# Side-chain changes in a nanobody against a bacterial response regulator

Target, a response regulator from Pseudomonadota (possibly one domain of it): MRKVLCIEDDHDTAQEIASELRRVGFVVECADDGLRGLELALAGGFDAITLDRMLAGLDGLQVITRLRAAGVQTPVLMISALTDVDDRIRGLRAGGDDYLVKPFVSEEMATRIHVLLRRHID

Starting nanobody (VHH, 117 residues): QVQLVESGGGLVQAGDSLRLSCAASGRTVIYVSIGWFRQAPGKERERVASIFIRVDFIDYADSVKGRFTISRDNAKRTLYLQMNTLKPEDTAVYYCAAWVGNSTEYWGQGTQVTVSS

Predicted complex (target, then binder):
Amino acid sequence: MRKVLCIEDDHDTAQEIASELRRVGFVVECADDGLRGLELALAGGFDAITLDRMLAGLDGLQVITRLRAAGVQTPVLMISALTDVDDRIRGLRAGGDDYLVKPFVSEEMATRIHVLLRRHID
Amino acid sequence: QVQLVESGGGLVQAGDSLRLSCAASGRTVIYVSIGWFRQAPGKERERVASIFIRVDFIDYADSVKGRFTISRDNAKRTLYLQMNTLKPEDTAVYYCAAWVGNSTEYWGQGTQVTVSS
């Protein structure tokens, strides 16, 4: 059974992401801040991560940068309300594997997670 | 098994300093993170300070920045929290906690810190 970590401090967004991923067969664990998200991701056991770019305290760029510096290669879908090309480039250069702009269609988010899992394994 | 035992709590006056210790015993493990948490009466437990060992990163809660310092002595397997300029708002039970692989976590029993005006 494939497991996804959802790092998102907005409760409604986290529930939307988790509900769709569970509907399509994932086990989902949620972290509502970047420090807890970093802790869980470093401990391991996840096949993919959805990571909000804008988190209070330790933001999404800080989380992904530290994960990659520690050698954690778990596929990461960055999710953000920031729409400019420069922010997408920053997220991908920091180690994000794909980027999805809010508002998003839940099925698209789930599809992008499936694509990441295929590329990472293959 | 890892066991964590806190010490150094007590009753102090506002403005005083205290140093908490957390001694680890049992199996030697590589931590993902180790840190201090506190719970005041009627409040949820909150993170005070943590060391994320794999990434050499230290985080402090905003309410304690500049006043508290987390450190560790690997040879003694001991984590410290130096608490300076204590305020009545720092009154809480302080817990030591450690996370290891496979989402395994260990918690100490807690030590009471009481800061009177």
């Amino acid at each position: 059974m494939r497991k996804v970590l959802c790092i998102e401090d907005d409760h409604d967004t986290a529930q939307e992401i988790a509900s769709e991923l569970r509907r399509v067969g994932f086990v989902v664990e949620c972290a509502d801040d970047g420090l807890r998200g970093l802790e869980l991701a470093l401990a391991g056991g996840f096949d993919a991560i959805t990571l909000d770019r804008m988190l209070a305290g330790l933001d999404g760029l800080q989380v992904i940068t530290r994960l990659r510096a520690a050698g954690v290669q778990t596929p990461v879908l960055m999710i953000s309300a920031l729409t400019d090309v420069d922010d997408r480039i920053r997220g991908l250069r920091a180690g994000g594997d794909d980027y999805l702009v809010k508002p998003f269609v839940s099925e698209e988010m789930a599809t992008r997670i499936h694509v990441l899992l295929r590329r990472h394994i293959d | 098994q890892v066991q964590l035992v806190e010490s150094g709590g007590g009753l102090v006056q506002a403005g005083d300093s205290l140093r908490l210790s957390c001694a680890a015993s049992g199996r030697t493990v590589i931590y993902v993170s180790i840190g201090w948490f506190r719970q005041a009466p009627g409040k949820e437990r909150e993170r005070v300070a943590s060391i994320f060992i794999r990434v050499d990163f230290i985080d402090y809660a905003d309410s304690v920045k500049g006043r508290f310092t987390i450190s560790r002595d690997n040879a003694k397997r001991t984590l410290y929290l130096q608490m300076n300029t204590l305020k009545p708002e720092d009154t809480a039970v302080y817990y030591c906690a450690a996370w290891v692989g496979n989402s395994t976590e260990y918690w100490g029993q807690g030590t009471q810190v009481t800061v009177s005006s």

The target site comprised helical residues L35, R36, L38, E39, L40, L42, A43, R66 and A70, with loop residues L58 and V72, a largely hydrophobic surface bearing a few charges. All structures and binding effects were computed, not measured, and may be mistaken.

Residues are numbered sequentially along each chain, without an antibody numbering scheme. Every change was made in the nanobody, and each mutant was built on and compared with the reference, the best design up to that point. The first reference was the starting nanobody, which the model could not place reliably on the target.

## The CDR2 and CDR3 loops

Per the model, D59S in CDR2 probably impaired recognition of the target. Serine removed a negative charge, but neither design had a dependable pose, so contacts could not explain the result.

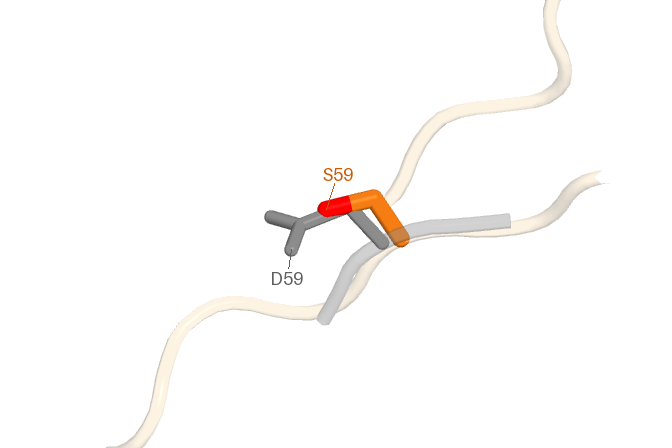
D59S, with the old binder laid onto the new pose and no target residue near enough to draw; close-ups show old side chains in gray, new ones in orange and target residues in blue. Only one of the repeated predictions is pictured each time, with dashes for its possible hydrogen bonds; the text counts only contacts that most of the models share.

The V100W variant was predicted to bind the target worse. A large aromatic ring in CDR3 left the placement as uncertain as before, and valine was kept.

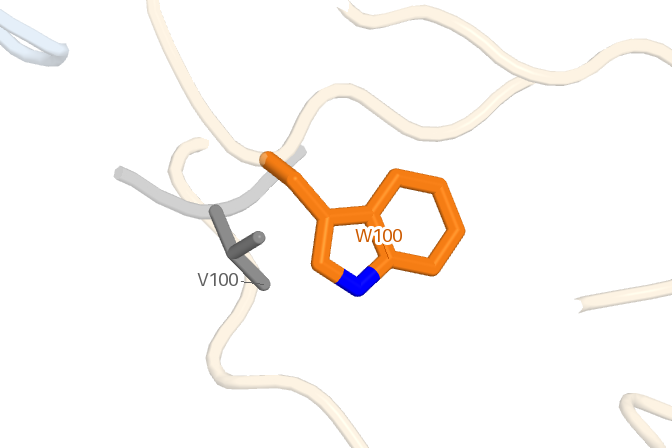
V100W, with no target residue close enough to be drawn.

R54Y was a probable impairment in the model. Exchanging this CDR2 cation for an aromatic side chain again gave no trustworthy complex to interpret.

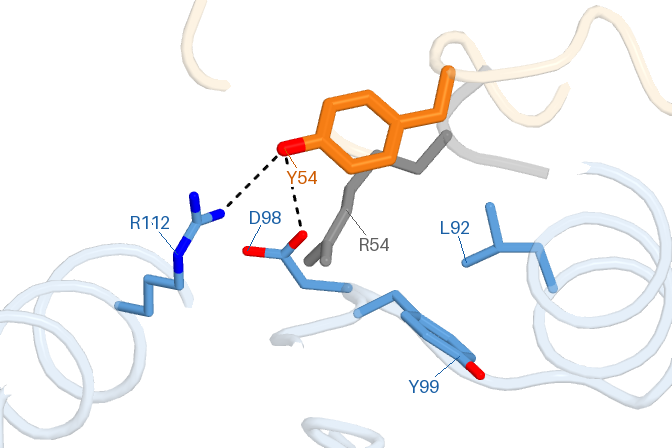
R54Y, with the old binder laid onto the new pose, beside target L92, D98, Y99 and R112.

For D59T with N102G, the computed call was that binding went up. A credible pose now emerged, with T59 resting against target L35 and G102, in CDR3, grazing target A43. Threonine has a methyl group that could suit a leucine neighbour, which serine lacks, while glycine may let the loop approach more closely. Neither change was tested alone here, so the credit could not be divided. The double mutant became the reference.

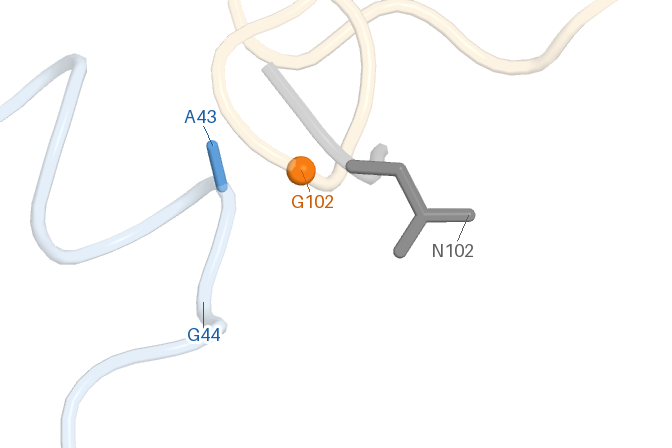
N102G, one of the paired changes, near target A43 and G44.

## The CDR1 and CDR2 face

With R54W, predicted binding moved sharply downward. In the reference, R54 hydrogen-bonded to the backbone of target L42 and A70; with tryptophan, the pose became unreliable. Arginine's long, flexible side chain can donate several hydrogen bonds to backbone carbonyls, an arrangement a rigid indole probably could not reproduce.

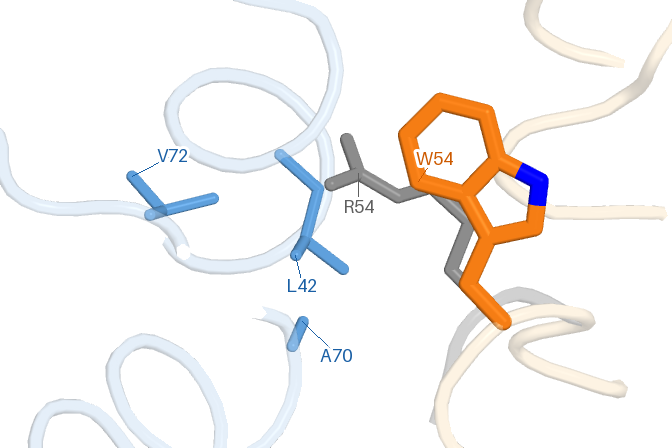
R54W beside target L42, A70 and V72.

The F52G variant's engagement with the target was expected to fade greatly. F52, in CDR2, had lain against target L35, L38 and E39, and the mutant had no well-defined placement. Removing the ring presumably emptied the middle of the hydrophobic contact.

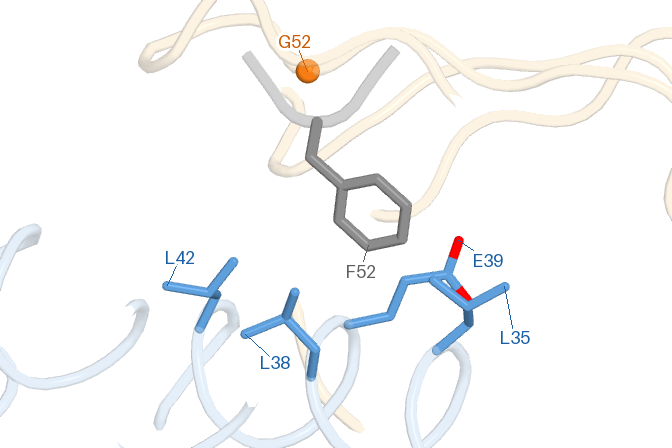
F52G, laid onto the earlier design's pose, with target L35, L38, E39 and L42.

According to the model, V32L in CDR1 probably impaired recognition severely. Valine had fitted against target E39, L42 and A43, whereas leucine yielded no convincing pose. Both are hydrophobic, so the extra length or different branching was the likely difficulty.

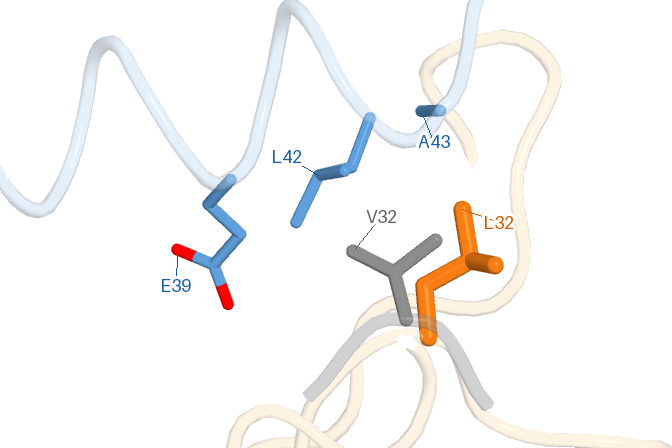
V32L next to target E39, L42 and A43.

The R54M variant bound the target worse in the prediction, and its placement was uncertain. Methionine is long and flexible like arginine, but its side chain cannot donate hydrogen bonds to the backbone of target L42 and A70. Reach alone was apparently insufficient.

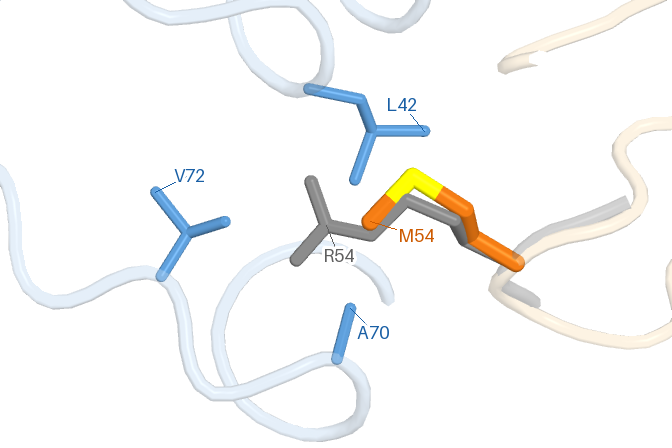
R54M beside target L42, A70 and V72.

V55Y in CDR2 was modelled as a large impairment. Valine had made a compact contact with target L42, and tyrosine left the complex ill-defined. The ring may have been too bulky to occupy the same spot.

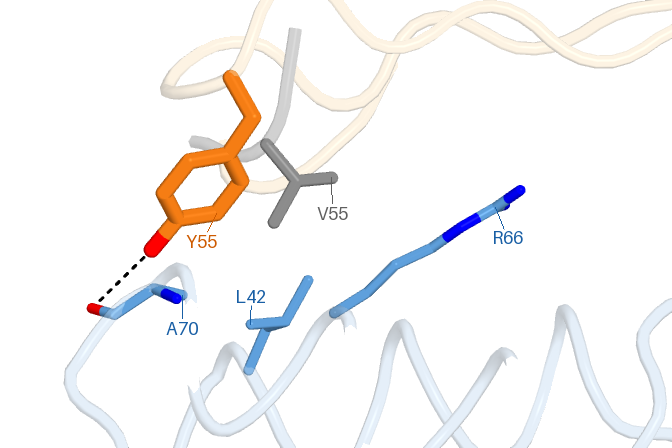
V55Y among target L42, R66 and A70.

The prediction for F52D was that binding fell steeply, with no reliable pose remaining. Aspartate would put a negative charge where the ring had met target L35, L38 and the acidic E39. Since glycine also fared badly, loss of the large nonpolar surface was the simplest shared explanation.

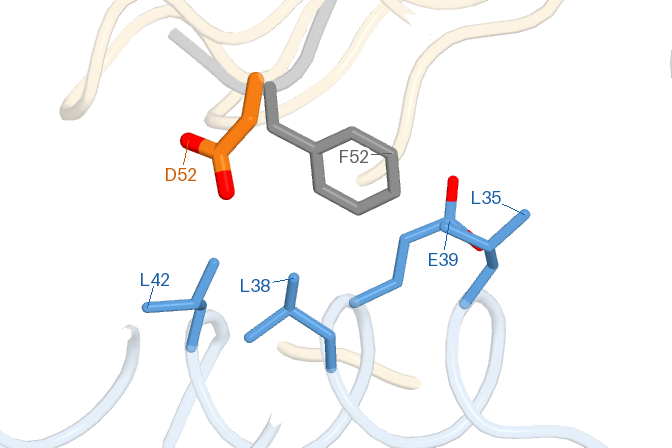
F52D, laid onto the earlier design's pose, with target L35, L38, E39 and L42.

For F57L in CDR2, the direction of computed binding was downward. Phenylalanine had spanned target L35, L58 and R66, while the leucine mutant could not be placed with confidence. In this background, the smaller side chain may have covered too little of the patch. None of these changes was retained.

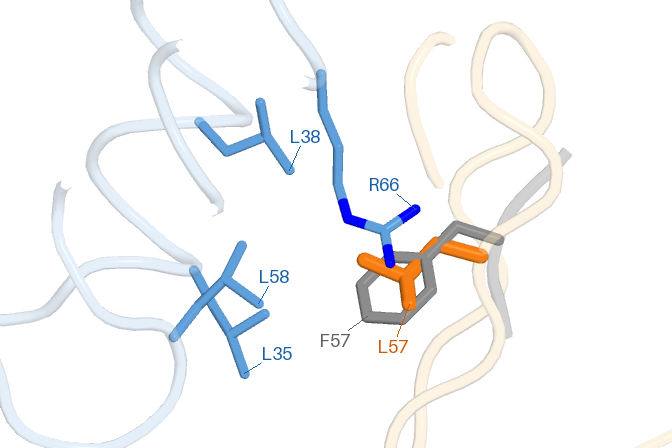
F57L facing target L35, L38, L58 and R66.

## CDR3 and the helix around target E39

The W99M variant's engagement with the target was predicted to intensify greatly. Tryptophan had leaned on target R36 and E39; methionine kept the E39 contact and reached target A43. Elsewhere, nanobody E105 gained a salt bridge with target R36, although it also came near the like-charged E39, and nanobody V32 lost its contact with E39. The slimmer, flexible side chain probably followed the helix better and left R36 accessible for pairing. This mutant became the reference.

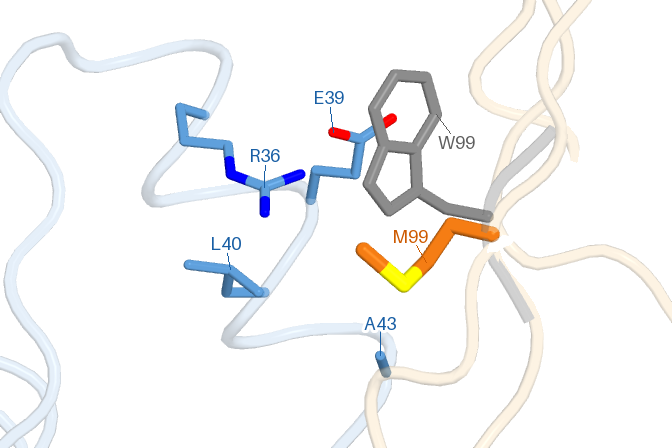
W99M against target R36, E39, L40 and A43.

Per the model, S103G probably enhanced recognition. Serine had only brushed target L40, A43, G44 and F46, and glycine retained just a light touch on A43. Nanobody E105 was also no longer close to target E39. A second consecutive glycine may have let CDR3 relax and ease that repulsion. S103G was carried forward into the new reference.

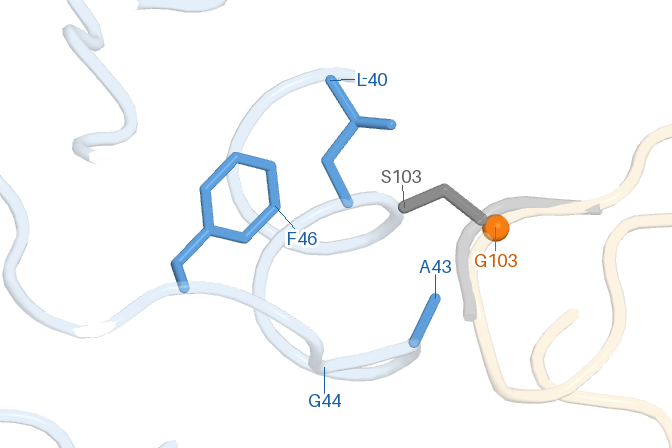
S103G near target L40, A43, G44 and F46.

The M99R variant was predicted to bind far worse. Arginine preserved methionine's contacts in the reference, with target E39, L40 and A43, and added a salt bridge to E39. However, it sat near the positively charged target R36, nanobody framework residue R47 lost its own salt bridge to E39, and nanobody E105 again approached E39. The new ion pair thus seemed merely to replace an existing one, at the cost of two repulsions. Methionine stayed.

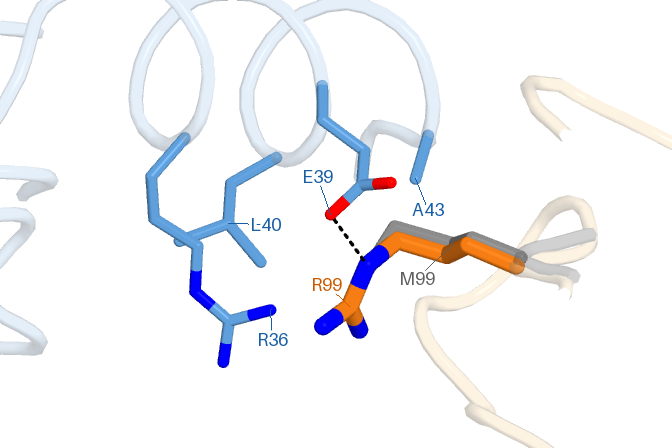
M99R against target R36, E39, L40 and A43.

## CDR2 and the patch around target R66

F57R amounted to a probable severe impairment in the model. In this reference, F57 touched target L35, L38, L58 and R66; arginine gave no dependable pose. A positive charge among three leucines and beside another arginine was presumably a poor match.

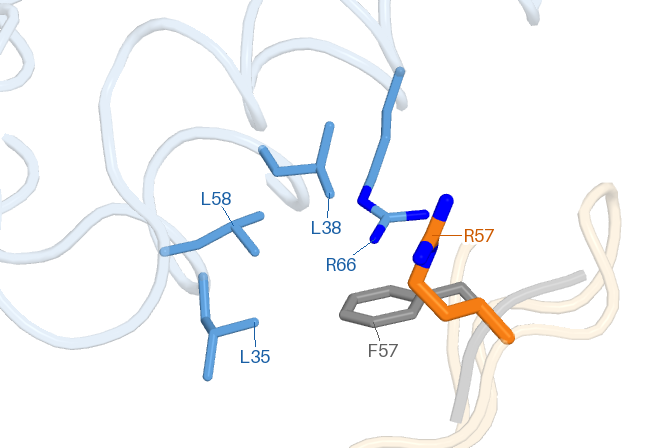
F57R, laid onto the earlier design's pose, with target L35, L38, L58 and R66.

For F57L combined with T59D, the call was that predicted binding went down. L57 kept only the contact with target R66, while D59 still met target L35, now placing a carboxylate by a nonpolar residue. Nanobody R47 lost contact with target L35 and nanobody F52 with target L38, although V32 regained target E39. This mutant alone could not show which change was responsible.

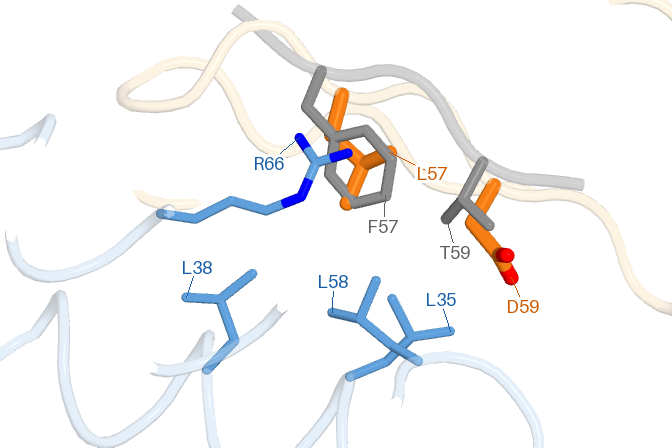
F57L and T59D with target L35, L38, L58 and R66.

With F57L alone, computed binding showed no clear direction. Leucine again touched only target R66, and nanobody V32 again regained target E39, but the R47 and F52 contacts survived. The comparison implicated T59D in the preceding decline, at least alongside L57. It also showed that context mattered: F57L had been detrimental before the changes at 99 and 103, which perhaps steadied the complex enough to tolerate it. The reference kept F57.

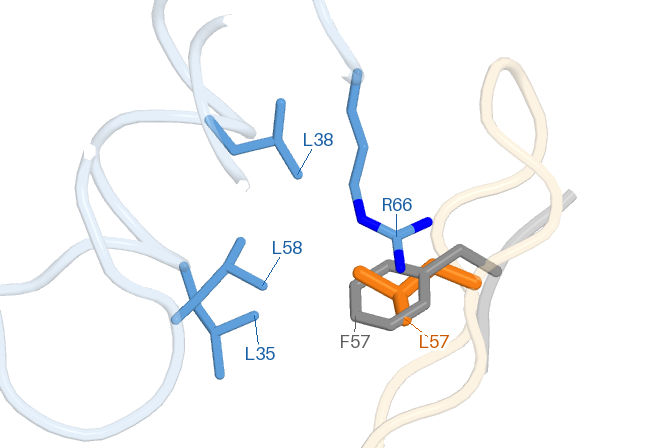
F57L facing target L35, L38, L58 and R66.

The V55H variant's engagement with the target likely faded, according to the prediction. Histidine gave up valine's contact with target L42, lay against target R66 and A70, and hydrogen-bonded to the R66 backbone, while nanobody F52 picked up L42. The added contacts did not explain the decline. Taken with V55Y, it suggested that a small aliphatic side chain suited this position better than a ring.

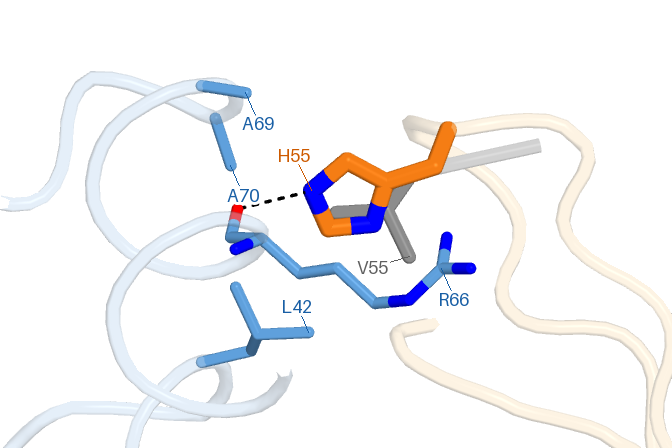
V55H among target L42, R66, A69 and A70.

## The complete interface

The best design carried D59T, W99M, N102G and S103G. It had a confidently modelled interface and was predicted to bind far better than the starting nanobody.

Final sequence: QVQLVESGGGLVQAGDSLRLSCAASGRTVIYVSIGWFRQAPGKERERVASIFIRVDFITYADSVKGRFTISRDNAKRTLYLQMNTLKPEDTAVYYCAAMVGGGTEYWGQGTQVTVSS

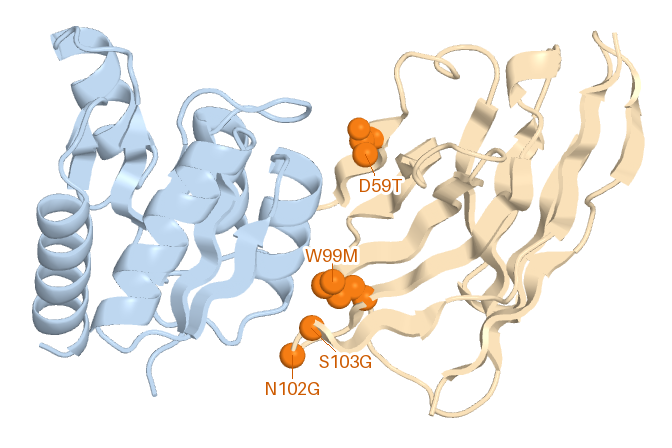
The final complex, with the target in pale blue, the nanobody in pale orange and side chains that differ from the start as orange spheres.

The predictions favored close nonpolar cover of the target's leucines. In the nanobody, that meant aromatic F52 on target L35, L38 and E39, compact V32 and V55 on target L42, and T59 on target L35. Position 57 suited phenylalanine, with leucine tolerated only in the later background. In CDR3, flexible, uncharged M99 lay along target E39, L40 and A43, and glycines at 102 and 103 accompanied a close approach, including a backbone-to-backbone hydrogen bond between G102 and target A43.

The favored polar contacts were nanobody R54 with the backbone of target L42 and A70, nanobody S33 and R47 with target E39, and nanobody E105 with target R36. Of these, only position 54 was varied, and no replacement matched arginine. The predictions argued against larger side chains at 32 and 55, loss of the ring at 52, arginine at 57, aspartate or serine at 59, and either tryptophan's bulk or arginine's charge at 99.